A lysine sits in the middle of this site on a phage protein, and in the starting antibody Fv, aromatic and acidic side chains from both chains gathered around it. All the structures and binding effects described here were inferred by computation, and none was observed in an experiment.

Target sequence: MKKVIVFFNSESAVVVSVMKSITTIIREYPNGEKAHLQIMSAGFPSLTGDHKIVHVASDRDVTSEEIIAAASKLFK

Starting design: VH: EVQLQESGPSLVKPSQTLSLTCSVTGDSITNDFWNWIRKFPGNKLEYMGYIGSSGRAIYNPSLKSRISITRDTSKNQYYLQLNSVTTEDTATYYCAREDEYSGMDYWGQGTTLTVSS VL: DVLMTQTPLSLPVSLGDQASISCRSSQSYKNKFFPPRYEWYLQKPGQSPKLLIYKEEPYESGVPDRFSGSGSGTDFTLKISRVEAEDLGVYYCFQEQRPRLTFGAGTKLELK

Co-folded model of the target and the binder:
């Protein structure tokens, strides 16, 4: 299993757990249309001094700062 | 596990409305995406549309003026209506589930519907 | 309208052959957040279609690894490394690009 931070529809980020082999998460907009969010991996060494791999799926550009903030809030 | 089964009439007259039911067990239709697909004589498949967890339906634009997909969450069923049918709507109709992670992984057996006077 | 061109329409093979089936979309949508999704389905006589490939990978549940998908943009290929009798039937590509969802015309994989 891997944890993925999901940024979708300008809502607050949430975390989902998926099998490691999953590469895409499908979400539904309020109008019924689907979004096929590709899971991406990023390394963030700065918060703890350790390399931390974070999985992200997003319907928009997200900054490193947003990802770090979401990870700090949701992974505690 | 997840099972889907189509039901409805096997014969409809031209100009009438085709109505089919998909009964679902093993999953709640308040989750995931619930599709209708049909196969014409000659083995051509046509994607018709889906209803998602929000209860809103999305249709193939080629059908948008004639099609309606609805659901009843208390019965765990979803429905296809196709108005103003012609003999060209004669097909085998399938319902199919699509979860958040994969394509259409569970299908019903299909039900053949003939449009004939 | 999106036109899906699937080739060949009929593919006669001997068991053990390598098989290749191509699918081409008439439209390409570049969107890094909503890339085109494609899938491959197999329908055997008397059965419902079965999902083989989701995106470019075999669907994990019971799909043999002799099946592989590849391609991007408008061109997609399904390959079978060694055809077995259980692989015979009609193969359909399926592409979802907003707002269109389209099947290819099908390829009948059959014995010579």
């Amino acid at each position: 299993m891997k944890k993925v931070i999901v940024f979708f529809n300008s809502e607050s980020a949430v975390v989902v757990s998926v099998m490691k082999s999953i590469t895409t998460i499908i979400r539904e907009y309020p109008n019924g249309e689907k979004a096929h969010l590709q899971i991406m991996s990023a390394g963030f060494p700065s918060l703890t001094g350790d390399h931390k791999i974070v999985h992200v799926a997003s319907d928009r550009d997200v900054t490193s700062e947003e990802i770090i903030a979401a990870a700090s809030k949701l992974f505690k | 596990e997840v099972q889907l089964q189509e039901s409805g009439p096997s014969l409809v007259k031209p100009s009438q409305t085709l109505s089919l039911t998909c009964s679902v067990t093993g999953d709640s239709i308040t989750n995931d995406f619930w599709n209708w697909i049909r196969k014409f004589p000659g083995n051509k498949l046509e994607y018709m549309g889906y209803i998602g967890s929000s209860g809103r339906a999305i249709y193939n634009p080629s059908l948008k003026s004639r099609i309606s997909i609805t659901r009843d969450t208390s019965k765990n069923q979803y429905y296809l209506q196709l108005n103003s049918v012609t003999t060209e709507d004669t097909a085998t109709y399938y319902c199919a589930r699509e979860d958040e992670y994969s394509g259409m992984d569970y299908w019903g057996q299909g039900t053949t519907l003939t449009v004939s006077s | 309208d999106v036109l899906m061109t699937q080739t060949p329409l009929s593919l006669p093979v001997s068991l053990g052959d390598q098989a290749s089936i191509s699918c081409r979309s008439s439209q390409s949508y570049k969107n890094k957040f909503f890339p085109p999704r494609y899938e491959w389905y197999l329908q055997k006589p008397g059965q419902s279609p079965k999902l083989l490939i989701y995106k470019e990978e075999p669907y994990e549940s019971g799909v043999p690894d002799r099946f592989s998908g590849s391609g991007s943009g408008t061109d997609f290929t399904l390959k079978i490394s060694r055809v077995e009798a259980e692989d015979l039937g009609v193969y359909y590509c399926f592409q979802e690009q907003r707002p269109r969802l389209t099947f290819g015309a099908g390829t009948k994989l059959e014995l010579k």

That lysine is the target's K34. The site also takes in the strand running from T24 to E28, a turn at P30 and N31, the strand from G32 to Q38, and a loop at D59 to D61. Antibody residues carry a VH or VL label, and unlabelled residues belong to the target. Numbering is sequential along each chain, with no antibody scheme applied. Each variant was built on the baseline, meaning the best design up to that point.

## Variant 1: VH S54→P

VH S54, in CDR-H2, hydrogen-bonded to the target's E28 through both its backbone and its side chain. In silico, swapping it for proline sharply lowered affinity, and the baseline stood.

The antibody could no longer be placed on the target with confidence. Proline has neither a hydroxyl nor a backbone NH to offer a carboxylate, so it probably removed this residue's whole hold on E28, and it may also have strained the loop.

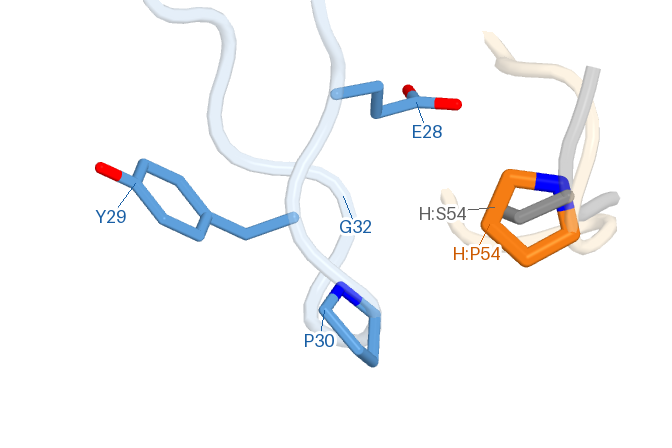
VH S54→P near target E28, Y29, P30 and G32, with the old side chain in gray, the new one in orange and target residues in blue. Dashes in these pictures mark polar contacts in a single prediction; the text follows the consensus of the predictions, so the two can differ.

## Variant 2: VH E100→Y

VH E100, in CDR-H3, made a backbone-to-backbone hydrogen bond with I26 and a salt bridge with R27. Under this edit, predicted affinity went up, and VH Y100 joined the baseline.

The tyrosine kept the backbone bond, gave up the salt bridge and lay against I26. Covering a hydrophobic side chain may have been worth more than an ion pair that had to compete with water.

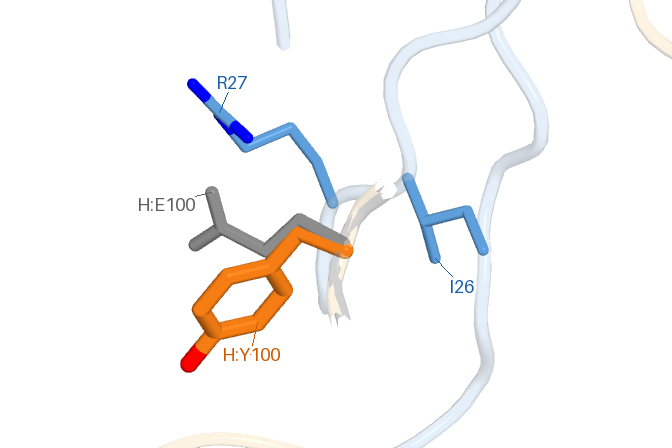
VH E100→Y beside target I26 and R27.

## Variant 3: VH I58→Y

VH I58, in CDR-H2, rested against G32, where the target comes out of its turn. The computed consequence of a tyrosine here was a large loss in binding, so the isoleucine stayed.

No reliable model of the complex emerged. Glycine lets a partner come right up to the backbone, and a long, rigid ring may not have fitted in so close a space.

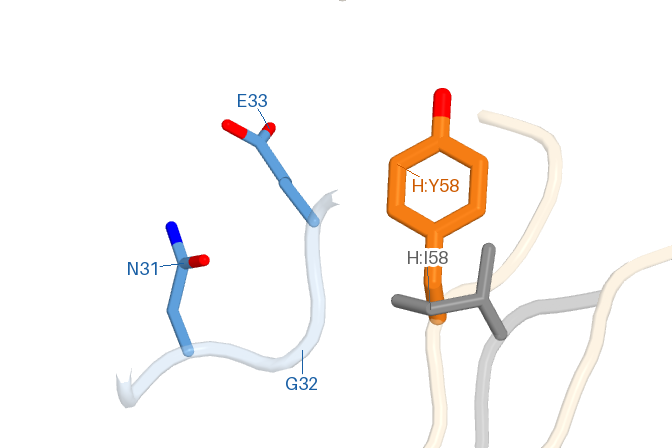
VH I58→Y next to target N31, G32 and E33.

## Variant 4: VL F33→N

VL F33, in CDR-L1, lay along D59, R60 and D61. In silico, asparagine left affinity about where it was, and the baseline did not change.

The smaller, polar side chain still touched D59 and R60, though no longer D61. This charged loop seemed to gain little from having an aromatic ring against it.

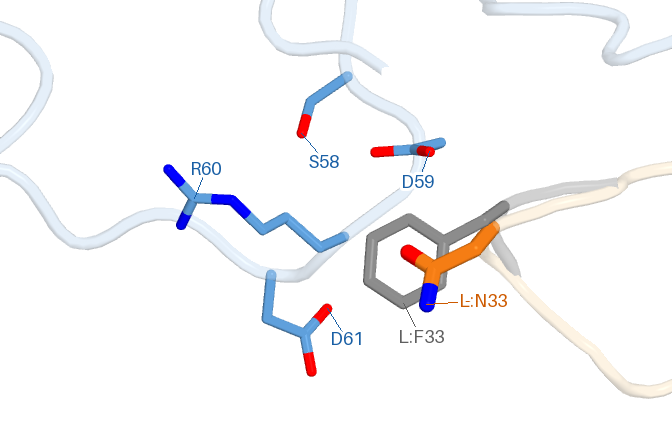
VL F33→N alongside target S58, D59, R60 and D61.

## Variant 5: VH Y50→D

VH Y50, in CDR-H2, hydrogen-bonded to the backbone of G32 and K34 and also leaned on K34. With aspartate in its place, predicted affinity fell steeply, and the edit was dropped.

The modelling gave no trustworthy binding arrangement. An acid near a lysine sounds appealing, but aspartate is much shorter than tyrosine and was probably unable to reach the target's backbone or cover the lysine.

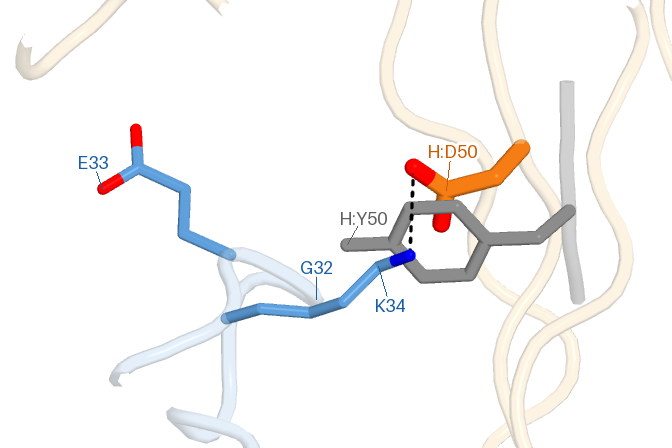
VH Y50→D with target G32, E33 and K34.

## Variant 6: VH Y50→H

Histidine was tried next in place of the same tyrosine, with its backbone hydrogen bonds and its contact with K34. The computed result was again a large loss, and VH Y50 remained.

Here too the docking was uncertain. Histidine is aromatic and can donate a hydrogen bond, but its reach is shorter, which suggests that the position depends on tyrosine's particular length and shape.

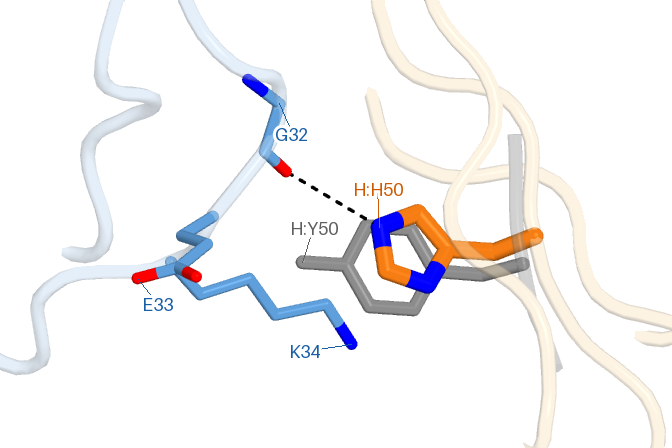
VH Y50→H with target G32, E33 and K34.

## Variant 7: VL F33→L

This edit put leucine in place of the phenylalanine lying along D59 to D61. In silico, it made no appreciable difference to affinity and was not carried forward.

Leucine touched only R60. Since a nonpolar replacement fared like the polar one, neither the ring nor its wider contact appeared to matter much.

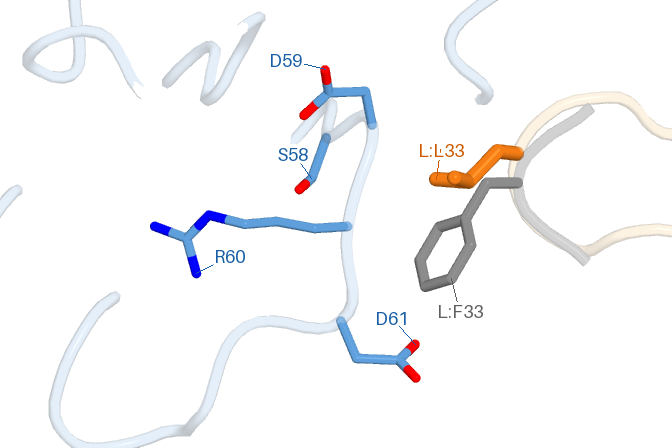
VL F33→L alongside target S58, D59, R60 and D61.

## Variant 8: VH F33→W/VH Y50→F

VH F33, in CDR-H1, nestled against I26, E28 and K34, while VH Y50 bonded to the backbone of G32 and K34. Under the paired edits, predicted affinity dropped a long way, and neither was kept.

The complex could not be modelled with confidence. Tryptophan may have crowded a snug spot, and phenylalanine lacks the hydroxyl for tyrosine's hydrogen bonds. Neither edit was tried alone, so either or both could have been responsible.

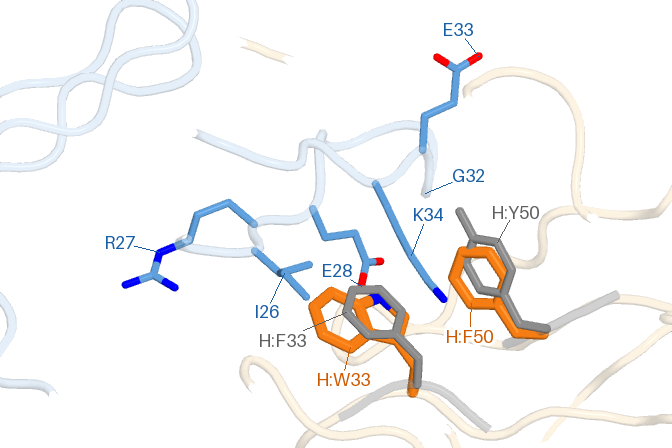
VH F33→W/VH Y50→F among target I26, E28, G32 and K34.

## Variant 9: VL F33→M

Methionine was the next substitute for the phenylalanine against the D59 to D61 loop. Its computed effect on binding was essentially nil, and the baseline stood.

It touched D59 and R60. Elsewhere, VL K32 lost its salt bridge to D61 and VL K55 its hydrogen bond to Q38. That these could go without clear cost suggested a forgiving edge of the interface.

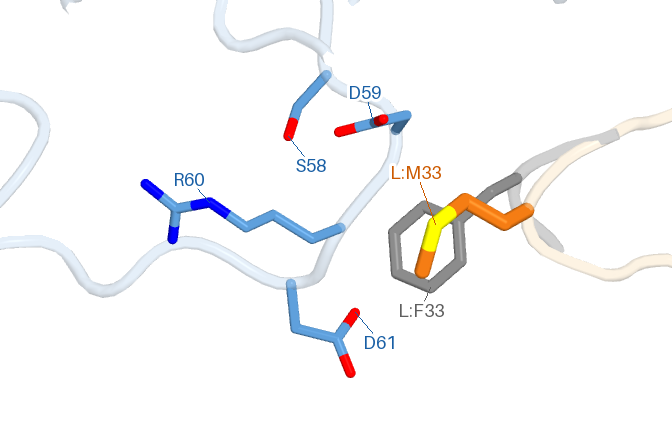
VL F33→M alongside target S58, D59, R60 and D61.

## Variant 10: VH S54→A

This edit trimmed the serine that held E28 by backbone and side chain. In silico, alanine lowered affinity, though less severely than proline had, and the serine stayed.

The backbone bond to E28 survived, while the side-chain bond disappeared, as did the one from VL K55 to Q38. Read together, the alanine and proline variants suggested that the hydroxyl contributes and that an ordinary backbone matters as well.

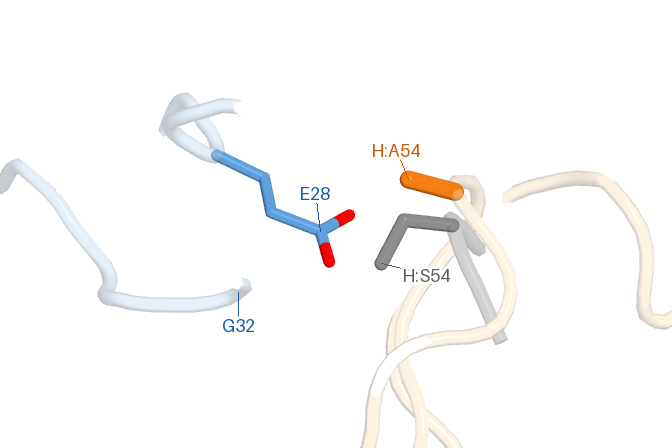
VH S54→A near target E28 and G32.

## Variant 11: VL F34→S

VL F34, in CDR-L1, sat against Y29, A35 and D59. With serine there, predicted affinity rose, and this variant became the baseline.

The serine gave up the ring's contacts and hydrogen-bonded to the backbone of H36. Neighboring VL P35 gained a backbone hydrogen bond to H36, while VL E96 lost its bond to that residue. A small polar side chain probably let the loop engage backbone groups on the target strand that phenylalanine could not use.

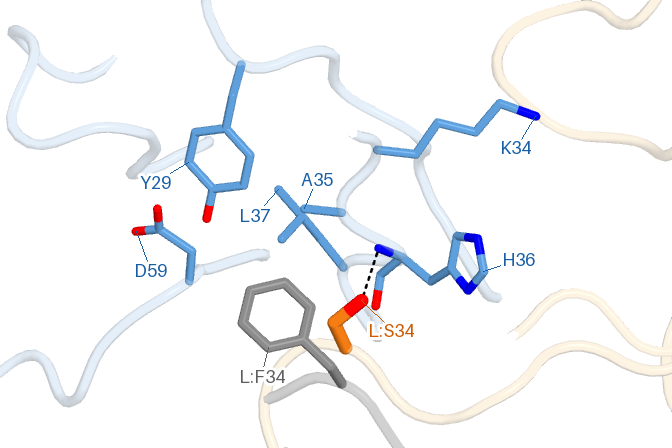
VL F34→S near target Y29, A35, H36 and D59.

## Variant 12: VH E98→Q

VH E98, in CDR-H3, formed a salt bridge with K34. The computed consequence of changing it to glutamine was a gain in binding, and the edit was carried forward.

Glutamine hydrogen-bonded to K34 and also touched I26. VL E96 recovered its hydrogen bond to H36, and VL P35 lost its own. Because VL E96 already offered K34 a negative charge, a neutral amide may have satisfied the lysine at a lower cost of burial beside I26.

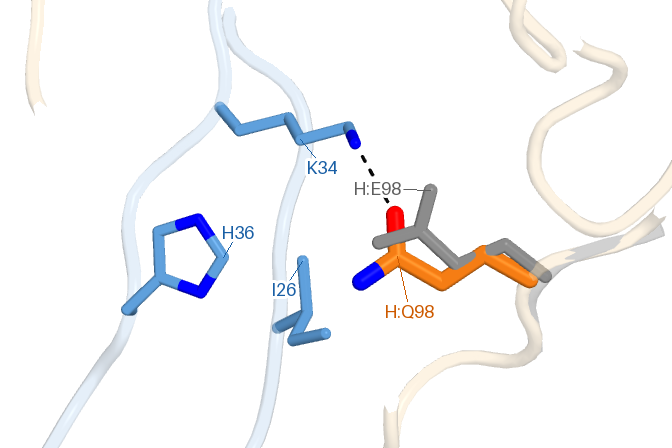
VH E98→Q with target I26, K34 and H36.

## Variant 13: VL S34→N/VL R37→I

In the baseline, VL S34 bonded to the backbone of H36, and VL R37 lay against H36 while hydrogen-bonding to it and to T24. In silico, the two edits together raised affinity, and both entered the baseline.

Asparagine bonded to the backbone of both K34 and H36 and touched A35. Isoleucine kept the contact with H36 without the hydrogen bonds. New contacts also appeared between VL P35 and Q38 and between VL R98 and E33, along with a hydrogen bond from VL K55 to T23.

An amide can both donate to and accept from a strand's backbone, and removing the arginine may have eased repulsion near K34. The credit cannot be divided, since the edits came together.

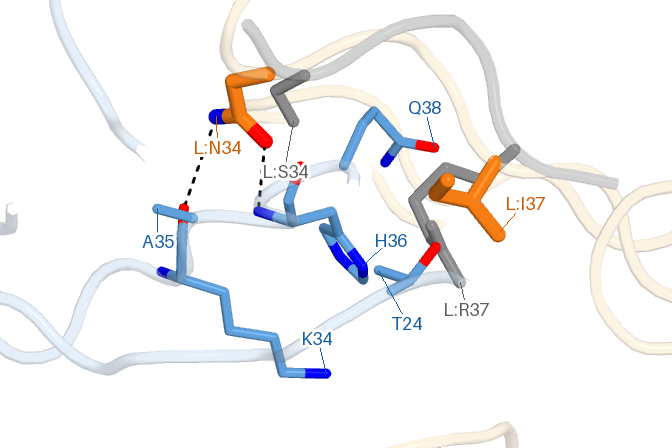
VL S34→N/VL R37→I among target T24, K34, A35, H36 and Q38.

## Variant 14: VH S102→H

VH S102, in CDR-H3, only grazed I26. Under the change to histidine, predicted affinity held steady, and the serine was retained.

Histidine brushed I22 and I26 without settling against either, so the extra bulk apparently found little to do.

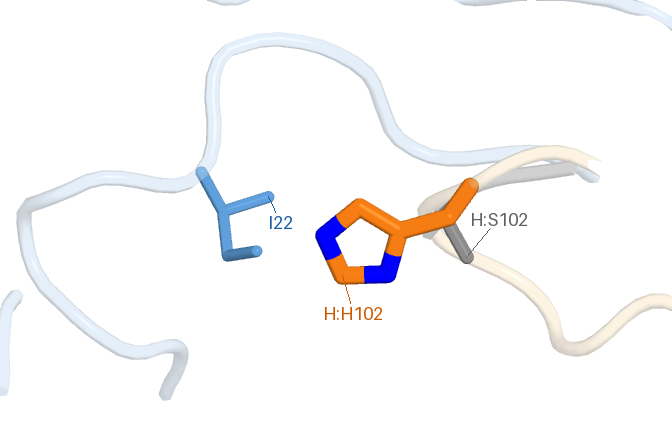
VH S102→H near target I22.

## Variant 15: VL P35→G

VL P35, in CDR-L1, rested against Q38. The computed effect of glycine was neither a clear gain nor a clear loss, and the baseline was unchanged.

Glycine made no lasting contact with the target. VL N34 lost its contact with A35 and its bond to the H36 backbone, and VL K55 lost its bond to T23, while VL Y54 came to lie against T24 and H36. These shifts may have roughly cancelled.

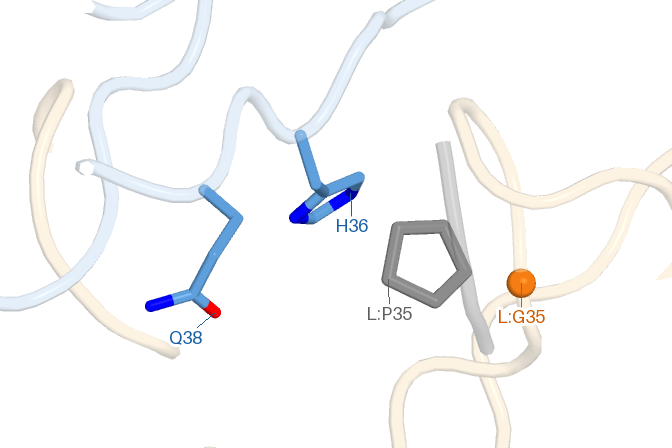
VL P35→G near target H36 and Q38.

## What this target wants

The best design was variant 13, which differed from the start by VH E98→Q/VH E100→Y/VL F34→N/VL R37→I. It was predicted to bind far better than the starting Fv, with a confidently modelled interface.

Final design: VH: EVQLQESGPSLVKPSQTLSLTCSVTGDSITNDFWNWIRKFPGNKLEYMGYIGSSGRAIYNPSLKSRISITRDTSKNQYYLQLNSVTTEDTATYYCARQDYYSGMDYWGQGTTLTVSS VL: DVLMTQTPLSLPVSLGDQASISCRSSQSYKNKFNPPIYEWYLQKPGQSPKLLIYKEEPYESGVPDRFSGSGSGTDFTLKISRVEAEDLGVYYCFQEQRPRLTFGAGTKLELK

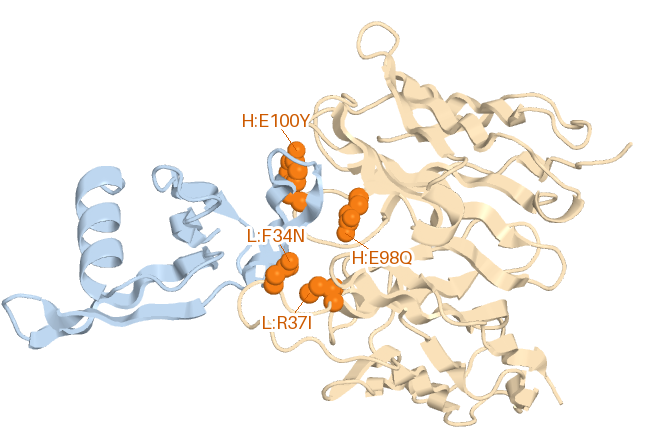
The whole final complex, with the target in pale blue, the antibody in pale orange and the side chains that differ from the start as orange spheres.

The predictions favored leaving CDR-H2 as it was: tyrosine at VH 50 to reach the backbone of G32 and K34, serine at VH 54 to hold E28 alongside VH S53, and a compact isoleucine at VH 58 against G32. VH F33 lay in the same core, though it was never changed alone.

In CDR-H3, they favored neutral side chains over acids, with glutamine at VH 98 between K34 and I26, and tyrosine at VH 100, where the backbone paired with I26. VH Y101 against V18, I22 and I25, and the salt bridge from VL E96 to K34, were present at both start and finish but went untested.

On the light chain, they favored a small polar residue at VL 34 that could bond to the target's backbone around H36, best of all asparagine together with isoleucine at VL 37. VL 33, VL 35 and VH 102 tolerated the replacements tried but gained nothing from them.

The edits to avoid, by these predictions, were shorter side chains at VH 50, proline or loss of the hydroxyl at VH 54, a bulky ring at VH 58, and the pairing of VH W33 with VH F50.